# Recognition of a Brachybacterium protein by a minibinder

An arginine on one of the target's helices offers a partner both a charged, hydrogen-bonding tip and a long stem to lean against. The target is a mycothiol-dependent maleylpyruvate isomerase metal-binding domain-containing protein from Brachybacterium, and its partner is a 91-residue minibinder.

Target sequence: MDSPAPGIDAPAPFVRREREALADDLVGFGPDAPTILDGWSAAELLEHLLVREHGVLAAAAARSPLAPLRRRGQEALASFGELTWAQQVAIFRAGHRRFSPLHAADRALNTVEYLVHHEDLRRARPGWEPRALPEADERTVWKYLGLMSRLLIRAGVDVVLVGPSGGLRVPARGGQSHGSVRVHGAPTELLLWAFGRDRVARVRLEGEADALLALREADRGF

Starting binder: DDFSDSRLRFYVNSDDGSSYSLEFYISLTEEEEEEIKEDDVKEFFKSMGFESDDDDVEIGLKDGELYVTVDTDDEDKFLDYVANVFKAIFR

Backbone model:
């Protein structure tokens, strides 16, 4: 029996492991499972993920006010509706195809998207609990949160994300701060909060009342 | 799908201080080229939050492509445009 190649035994990248974990839960929960996103079942969540990976510009086109472009985008999206649930899961599990239009930070963006949408599915279920991710994966989440925090958190106050490894300052948008808020949590919880998943993110906010109120009004996530 | 020549790119230049670029291009079919006019393209990108009267923003229709580009040294403005694109795509 030949020895396994080193790459065969090495841990798969976090982004791939999270994709597989999300696919496993999609299979286990089924297409009618709720998500925390208003109006979305697991079926809508998976279709959304497939469209983003195989036709992200088709998704943008389908939202266009330009009728011929909208029709082309909608036709590209409709082809996923002809697939069975099992086929859709299999395509998603197989991973990203060529022609991704999102070049920079592809791994970071995909990792956080899979992680957040996985929790959208998981945390809609009664009795859900936070996952125990490997420590290295939590550090990777913290790293990606640092890279994306200014994109995700668009507030008129300074925000300091406080995790196990220290603080991560997100300056107030527009250069003029109306105060400061500290947001405490594990990296995954802070990521969920940064994506606007307030109902299920296990974080603790600390700051003056006016700053806290201003932060509640702020745009977060996408 | 038939969007293979379309592209969305983000750039950060840290060597000279911060400058930021966004490029968003969609290649049109021949039928779309006949129907879509430059004012229509401006309305499309306006619906995604791009300001056509922003000097940092160029919206146009050329060589069978509709496009928007942003070139700015205003990081907050840039990140707001990026967030609007992501909302249109990822929701």
């Amino acid at each position: 029996m030949d020895s396994p190649a080193p790459g065969i035994d090495a841990p798969a990248p976090f982004v791939r492991r999270e994709r597989e974990a999300l696919a496993d839960d999609l299979v286990g929960f089924g297409p009618d499972a709720p998500t925390i996103l208003d109006g979305w079942s697991a079926a809508e969540l998976l279709e959304h993920l497939l469209v983003r990976e195989h036709g992200v510009l088709a998704a943008a086109a389908a939202r266009s006010p330009l009728a011929p472009l909208r029709r082309r985008g909608q036709e590209a999206l409709a082809s996923f509706g002809e697939l069975t649930w099992a086929q859709q899961v299999a395509i998603f599990r197989a991973g990203h195809r060529r022609f991704s239009p999102l070049h920079a930070a592809d791994r970071a963006l995909n990792t956080v998207e899979y992680l957040v949408h996985h929790e959208d599915l998981r945390r809609a279920r009664p009795g859900w609990e936070p996952r125990a991710l490997p420590e290295a994966d939590e550090r990777t989440v913290w790293k990606y949160l640092g890279l994306m925090s200014r994109l995700l958190i668009r507030a008129g106050v300074d925000v300091v994300l406080v995790g196990p490894s220290g603080g991560l300052r997100v300056p107030a948008r527009g250069g003029q701060s109306h105060g400061s808020v500290r947001v405490h949590g594990a990296p995954t919880e802070l990521l969920l909060w940064a994506f606007g998943r307030d109902r299920v993110a296990r974080v603790r906010l600390e700051g003056e009342a006016d700053a806290l109120l201003a932060l509640r009004e702020a745009d977060r996530g996408f | 799908d038939d969007f293979s020549d379309s592209r969305l790119r983000f750039y950060v230049n840290s060597d000279d201080g911060s400058s930021y670029s966004l490029e968003f291009y969609i290649s049109l079919t021949e039928e779309e080229e006949e129907e879509i006019k430059e004012d229509d393209v401006k309305e499309f990108f306006k619906s995604m939050g791009f300001e056509s009267d922003d000097d940092d923003v160029e919206i146009g229709l050329k060589d069978g492509e509709l496009y928007v580009t942003v070139d700015t040294d205003d990081e907050d403005k840039f990140l707001d445009y990026v967030a609007n694109v992501f909302k249109a795509i990822f929701r």

At the start, binder Phe3 and Glu32 meet that arginine, Arg72, and its nonpolar neighbours. Binder Phe44 covers the target loop from Ser64 to Leu66, while the binder's third helix runs past target Arg150, Leu151, Arg173 and Phe222. All structures and binding effects here are computed, and none is measured. Each design modifies the running best, initially the starting binder.

1. The Phe24Gln/Phe90Met variant's affinity is estimated to be close to that of the running best. Binder Gln24 only grazes target Leu57, where the ring rested, and Met90 leaves target Arg52 for Glu113 and Phe222. Gains may offset losses, and neither swap is kept.

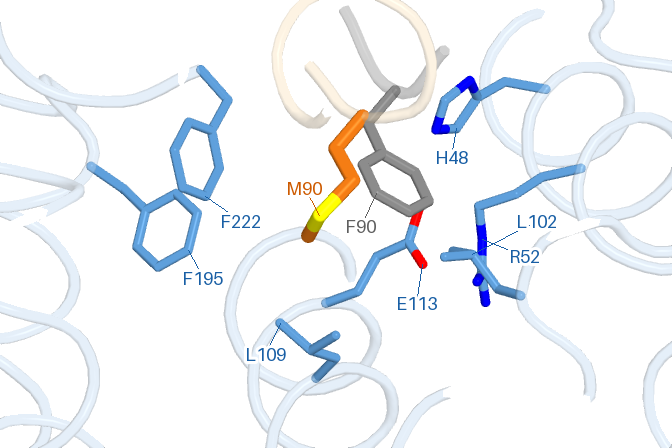
Phe90Met, old side chain gray and new orange, with target residues including Arg52, Glu113 and Phe222 in blue. Each close-up shows one of several predicted models, with close polar atoms joined by dashes; the text follows the consensus of the predictions, so the two can differ.

2. The predicted binding call for Arg7Lys/Arg91Leu is a loss. Binder position 7 skims target Leu57 either way, while Leu91 replaces a like-charge encounter with target Arg63 by a backbone hydrogen bond. That looks favorable, so the cost may lie elsewhere: binder Phe44 and Lys87 lose target Pro65 and Phe222, respectively. The pair is dropped.

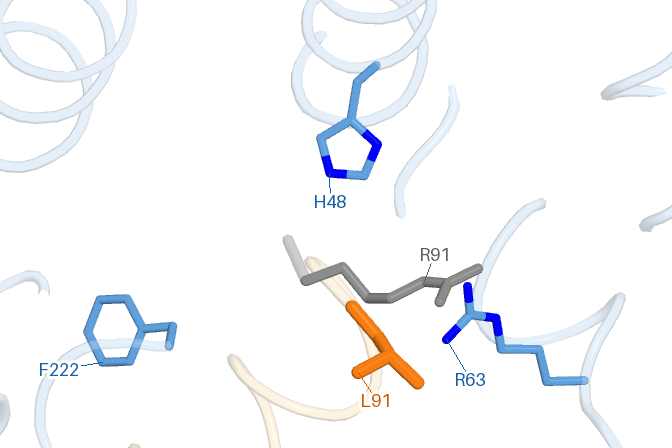
Arg91Leu with target His48, Arg63 and Phe222.

3. With Asp1Glu/Phe44Ile installed, the binder is expected to be inferior. Binder Glu1 gains only a glancing contact with target Arg72. Ile44 holds target Pro65 and Leu66 but misses Ser64, which the ring reached, suggesting poorer coverage of the loop. The start remains the running best.

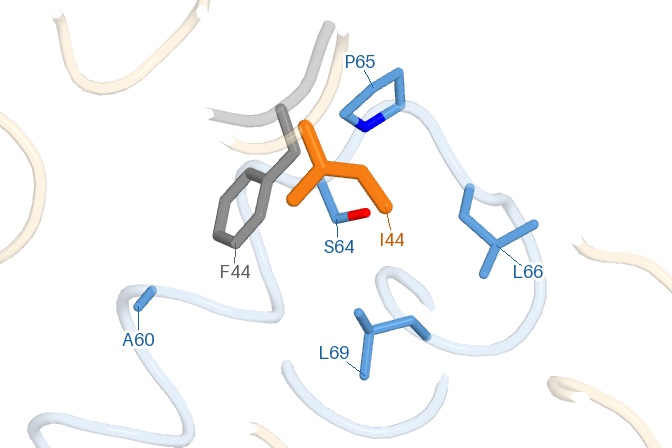
Phe44Ile with target Ser64, Pro65 and Leu66.

4. If Ser6Tyr/Glu32Tyr is applied, binding is predicted to go down. Binder position 6 moves from target Leu57 to Val56 in a shifted pose. Tyr32 lies against target Leu57 and Arg72, surrendering the glutamate's salt bridge and its contacts with Pro68 and Leu69. The missing charge is a plausible cause, and neither swap stays.

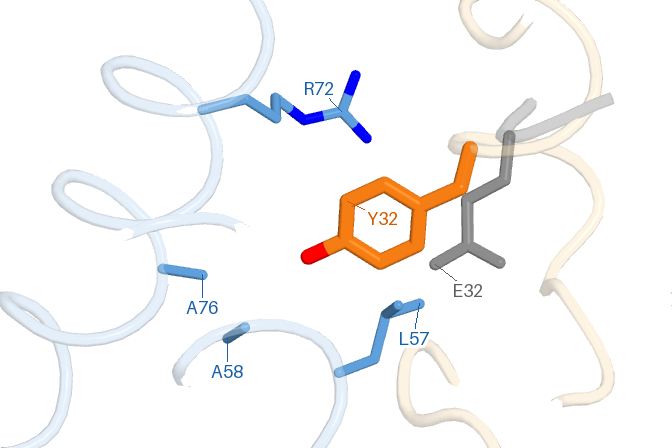
Glu32Tyr with target Leu57 and Arg72, the old binder laid onto the new pose.

5. The Glu32Asp/Phe86Leu variant's affinity is estimated to be lower than that of the running best. Binder Leu86 preserves the contacts with target Leu151 and Phe222. Asp32 still bridges to target Arg72 but, one methylene shorter, no longer lies along Pro68, Leu69 or Arg72 itself. This discarded pair suggests that reach matters as well as charge.

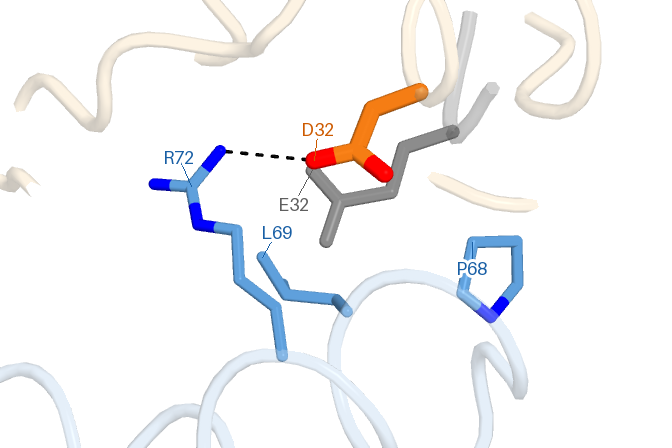
Glu32Asp with target Pro68, Leu69 and Arg72.

6. The computed binding call for Ser27Trp/Thr29Trp is essentially no change. Binder Trp27 retains the hydrogen bond to target Arg72, a backbone interaction open to many residues, while Trp29 has less contact with that arginine than threonine did. The pose shifts, and a new salt bridge from binder Asp5 to Arg72 may compensate. Both tryptophans are left behind.

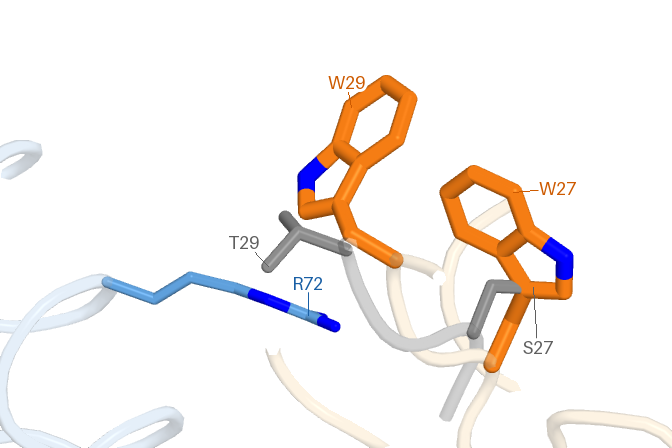
Ser27Trp/Thr29Trp with target Arg72.

7. With Thr29Arg/Glu32Tyr installed, the binder is predicted to be far inferior. Binder Arg29 finds no steady partner where threonine met target Arg72, and Tyr32 merely brushes that residue. The pose moves, and binder Phe3 loses target Leu57 and Ala58. Removing an acid while adding a base probably suits an arginine site badly, and the running best stands.

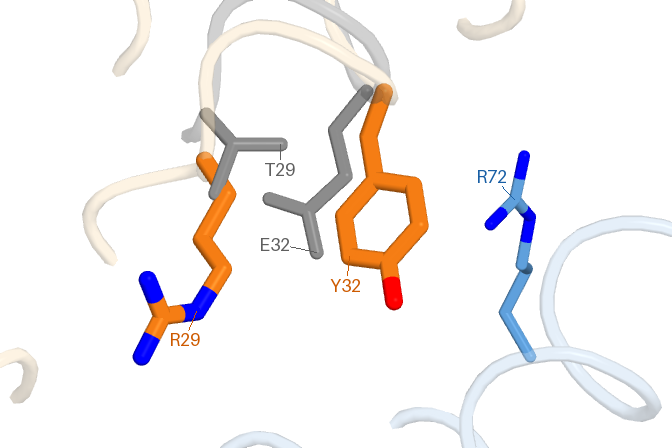
Thr29Arg/Glu32Tyr with target Arg72, the old binder laid onto the new pose.

8. If Leu28Tyr/Phe44Ile is applied, modelled binding goes down. Binder position 28 stays at the fringe of target Arg72, and Ile44 again keeps target Pro65 and Leu66 without Ser64. The same result beside a different companion swap strengthens the case against isoleucine here. Neither swap is retained.

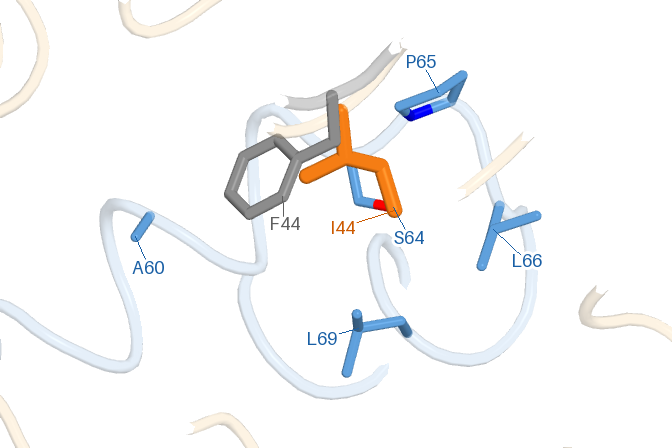
Phe44Ile with target Ala60, Ser64, Pro65, Leu66 and Leu69.

9. The Phe86Leu/Ala88Lys variant's affinity is estimated to be higher than that of the running best. Binder Leu86 keeps target Phe222 but releases Leu151, and position 88 loses its backbone hydrogen bond to target Arg63. Binder Ile89 gains target Ala59, but the contacts do not readily explain the improvement. Phe86Leu also appeared in the weaker fifth design, so its companion probably matters. Both swaps are carried forward.

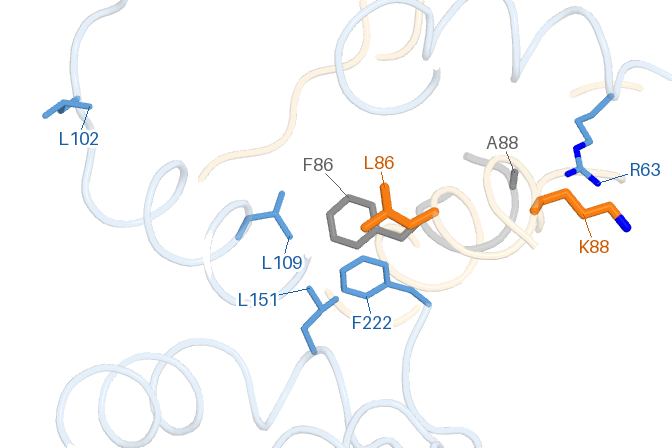
Phe86Leu/Ala88Lys with target Arg63, Leu151 and Phe222.

10. The predicted binding call for Asp2Ser/Glu35Tyr is a gain. Binder Ser2 keeps the backbone hydrogen bond to target Arg72 and now also nestles against it. Tyr35 has no steady contact, whereas the glutamate touched target Pro68. A closer fit at the arginine may help, although neither swap is tested alone. This becomes the running best.

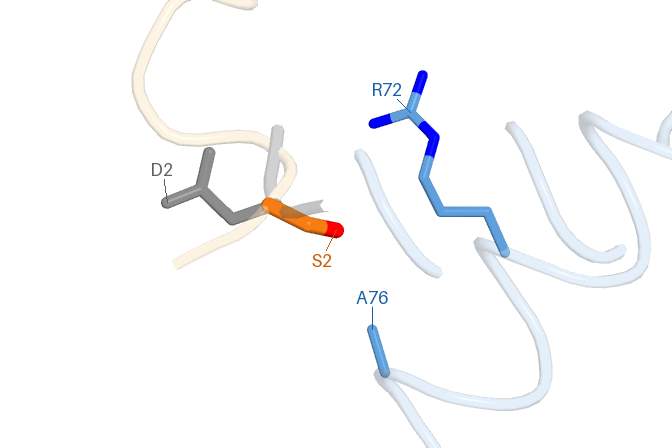
Asp2Ser with target Arg72 and Ala76.

11. With Phe44Asp/Met48Phe installed, the binder is expected to be superior. Binder Asp44 gives up target Leu69, retains Leu66 and turns a simple contact with Ser64 into a hydrogen bond. One helical turn along, Phe48 settles on target Ala60 and Arg63, which methionine scarcely reached. The pair seems to divide the work, with a polar group for the serine and a ring for the nonpolar surface nearby. Both are adopted.

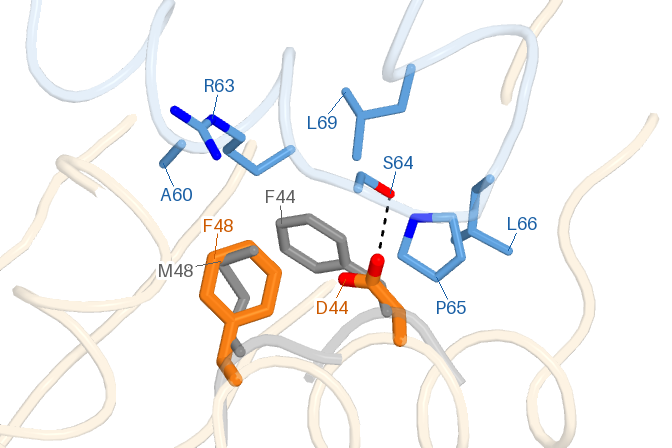
Phe44Asp/Met48Phe with target Ala60, Arg63, Ser64 and Leu66.

12. If Leu28Val/Ile36Val is applied, binding is predicted to fall sharply. Binder Val36 almost loses target Leu66, against which isoleucine rested, while position 28 remains marginal to target Arg72. Each swap removes just one carbon, so the large penalty suggests a close fit at Leu66, or a role for these side chains in shaping the binder. The longer residues stay.

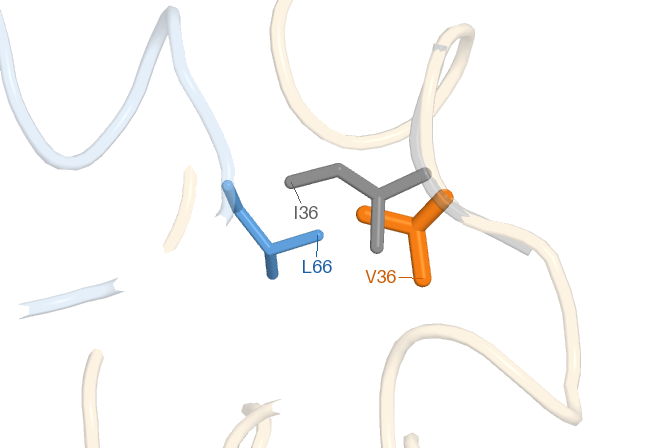
Ile36Val with target Leu66.

13. The Ser2Asp/Phe3Ile variant's affinity is estimated to be far below that of the running best. Binder Phe3 spans target Leu57, Ala58, Ala61, Arg72, Gly73 and Ala76, but Ile3 reaches only Arg72, and binder Asp2 makes no stable contact. Earlier designs accommodated Asp2, so the likelier cause is the missing ring, which can lie flat over small alanines and glycine. The pair is rejected.

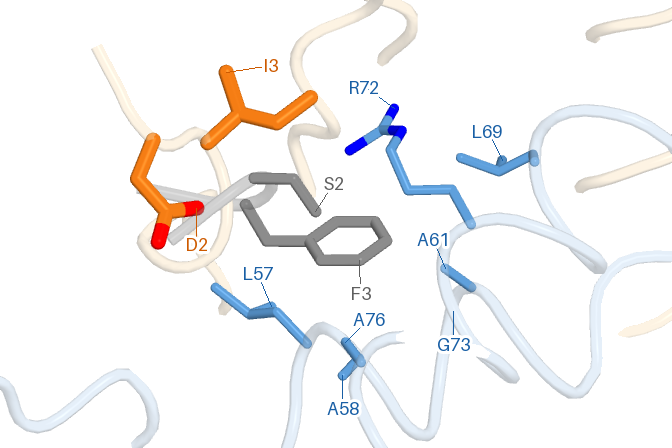
Ser2Asp/Phe3Ile with target Leu57, Ala58, Ala61, Arg72, Gly73 and Ala76.

14. The computed binding call for Asp44Gln/Leu86Ile is little or no change. Like aspartate, binder Gln44 hydrogen-bonds to target Ser64 and touches Leu66, and binder Ile86 takes over the contact with target Phe222. Hydrogen bonding therefore appears more important than charge at position 44. The running best is unchanged.

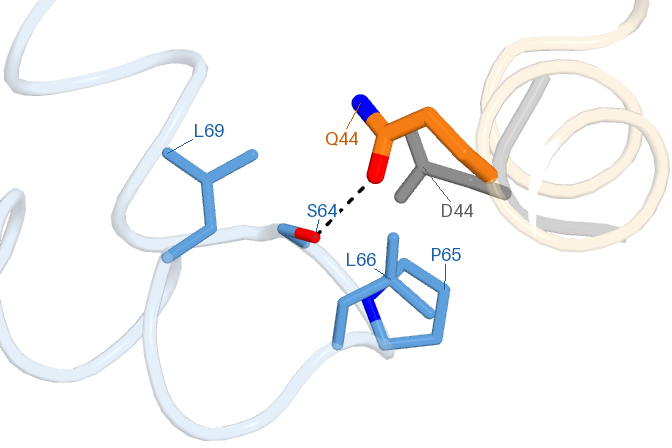
Asp44Gln with target Ser64, Pro65 and Leu66.

15. With Phe24Thr/Glu32Arg installed, the binder is predicted to be much poorer. No reliable pose emerges, so the new contacts are unknown. Previously, binder Phe24 met target Ala60, and Glu32 lay on target Pro68 and Leu69 while pairing with Arg72. Charge reversal plausibly turns that attraction into repulsion. Both swaps are discarded.

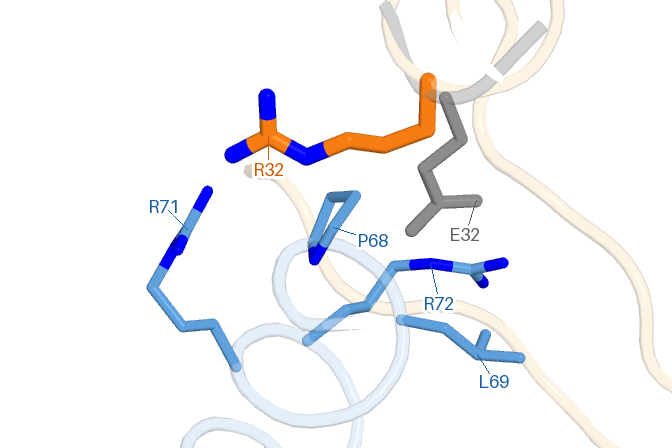
Glu32Arg with target Pro68, Leu69, Arg71 and Arg72, the variant laid onto the earlier pose.

16. If Ser47Gln/Leu86Met is applied, binding is expected to go down. Binder Met86 still meets target Phe222. Position 47 leaves target Pro65 to lie against Arg63 and hydrogen-bond to its backbone, while binder Phe48 loses that arginine. The new bond may displace a more useful contact, and the design is set aside.

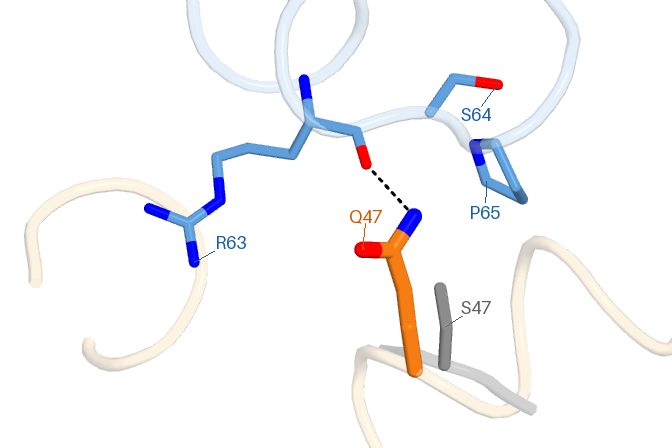
Ser47Gln with target Arg63, Ser64 and Pro65.

17. The Ile26Asn/Leu28Thr variant's affinity is estimated to be far lower than that of the running best. Binder Ile26 had rested on target Leu69, with Leu28 hardly reaching target Arg72, but the variant cannot be placed with confidence. Making both positions polar may spoil a hydrophobic contact or unsettle the binder's fold. Neither swap is kept.

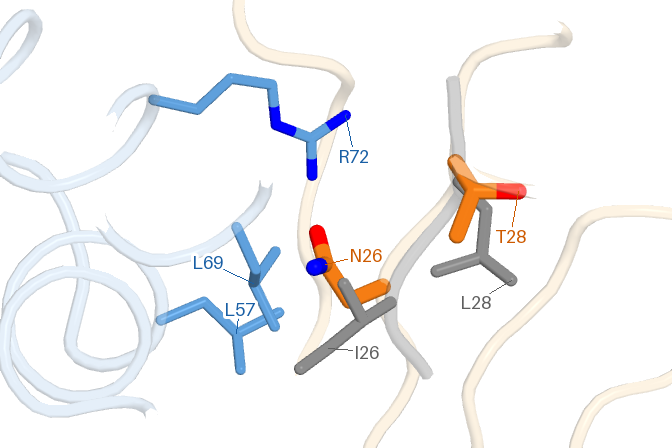
Ile26Asn/Leu28Thr with target Leu57, Leu69 and Arg72.

The overall best is design 11, which carries Asp2Ser/Glu35Tyr/Phe44Asp/Met48Phe/Phe86Leu/Ala88Lys. It is predicted to bind far better than the start, with a confidently modelled interface.

Final binder: DSFSDSRLRFYVNSDDGSSYSLEFYISLTEEEEEYIKEDDVKEDFKSFGFESDDDDVEIGLKDGELYVTVDTDDEDKFLDYVANVLKKIFR

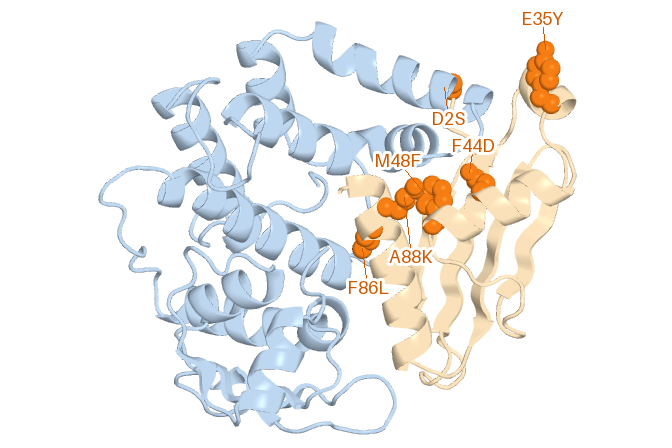
The final complex, target pale blue and binder pale orange, with side chains that differ from the start as orange spheres.

Around target Arg72, the predictions favor a binder with an aromatic ring at position 3 and glutamate at 32, which supplies both charge and reach. Every design with aspartate, tyrosine or arginine at 32 fares worse, though each carries a second swap. Serine at 2 is favored together with tyrosine at 35. Near target Leu66 and Leu69, the predictions favor keeping binder Ile26, Leu28 and Ile36, and avoiding shorter or polar replacements.

Along target Ala60 to Leu66, they favor a hydrogen-bonding side chain at binder position 44 combined with phenylalanine at 48, and they disfavor designs with isoleucine at 44 or glutamine at 47. On the binder's third helix, leucine or isoleucine at 86 suits target Phe222 when lysine occupies 88. Binder Glu75, Asp76 and Asp80 complement target Arg150 and Arg173, and binder Leu79 and Val82 cover target Leu151, but these positions are never varied, so their value rests on the modelled contacts alone.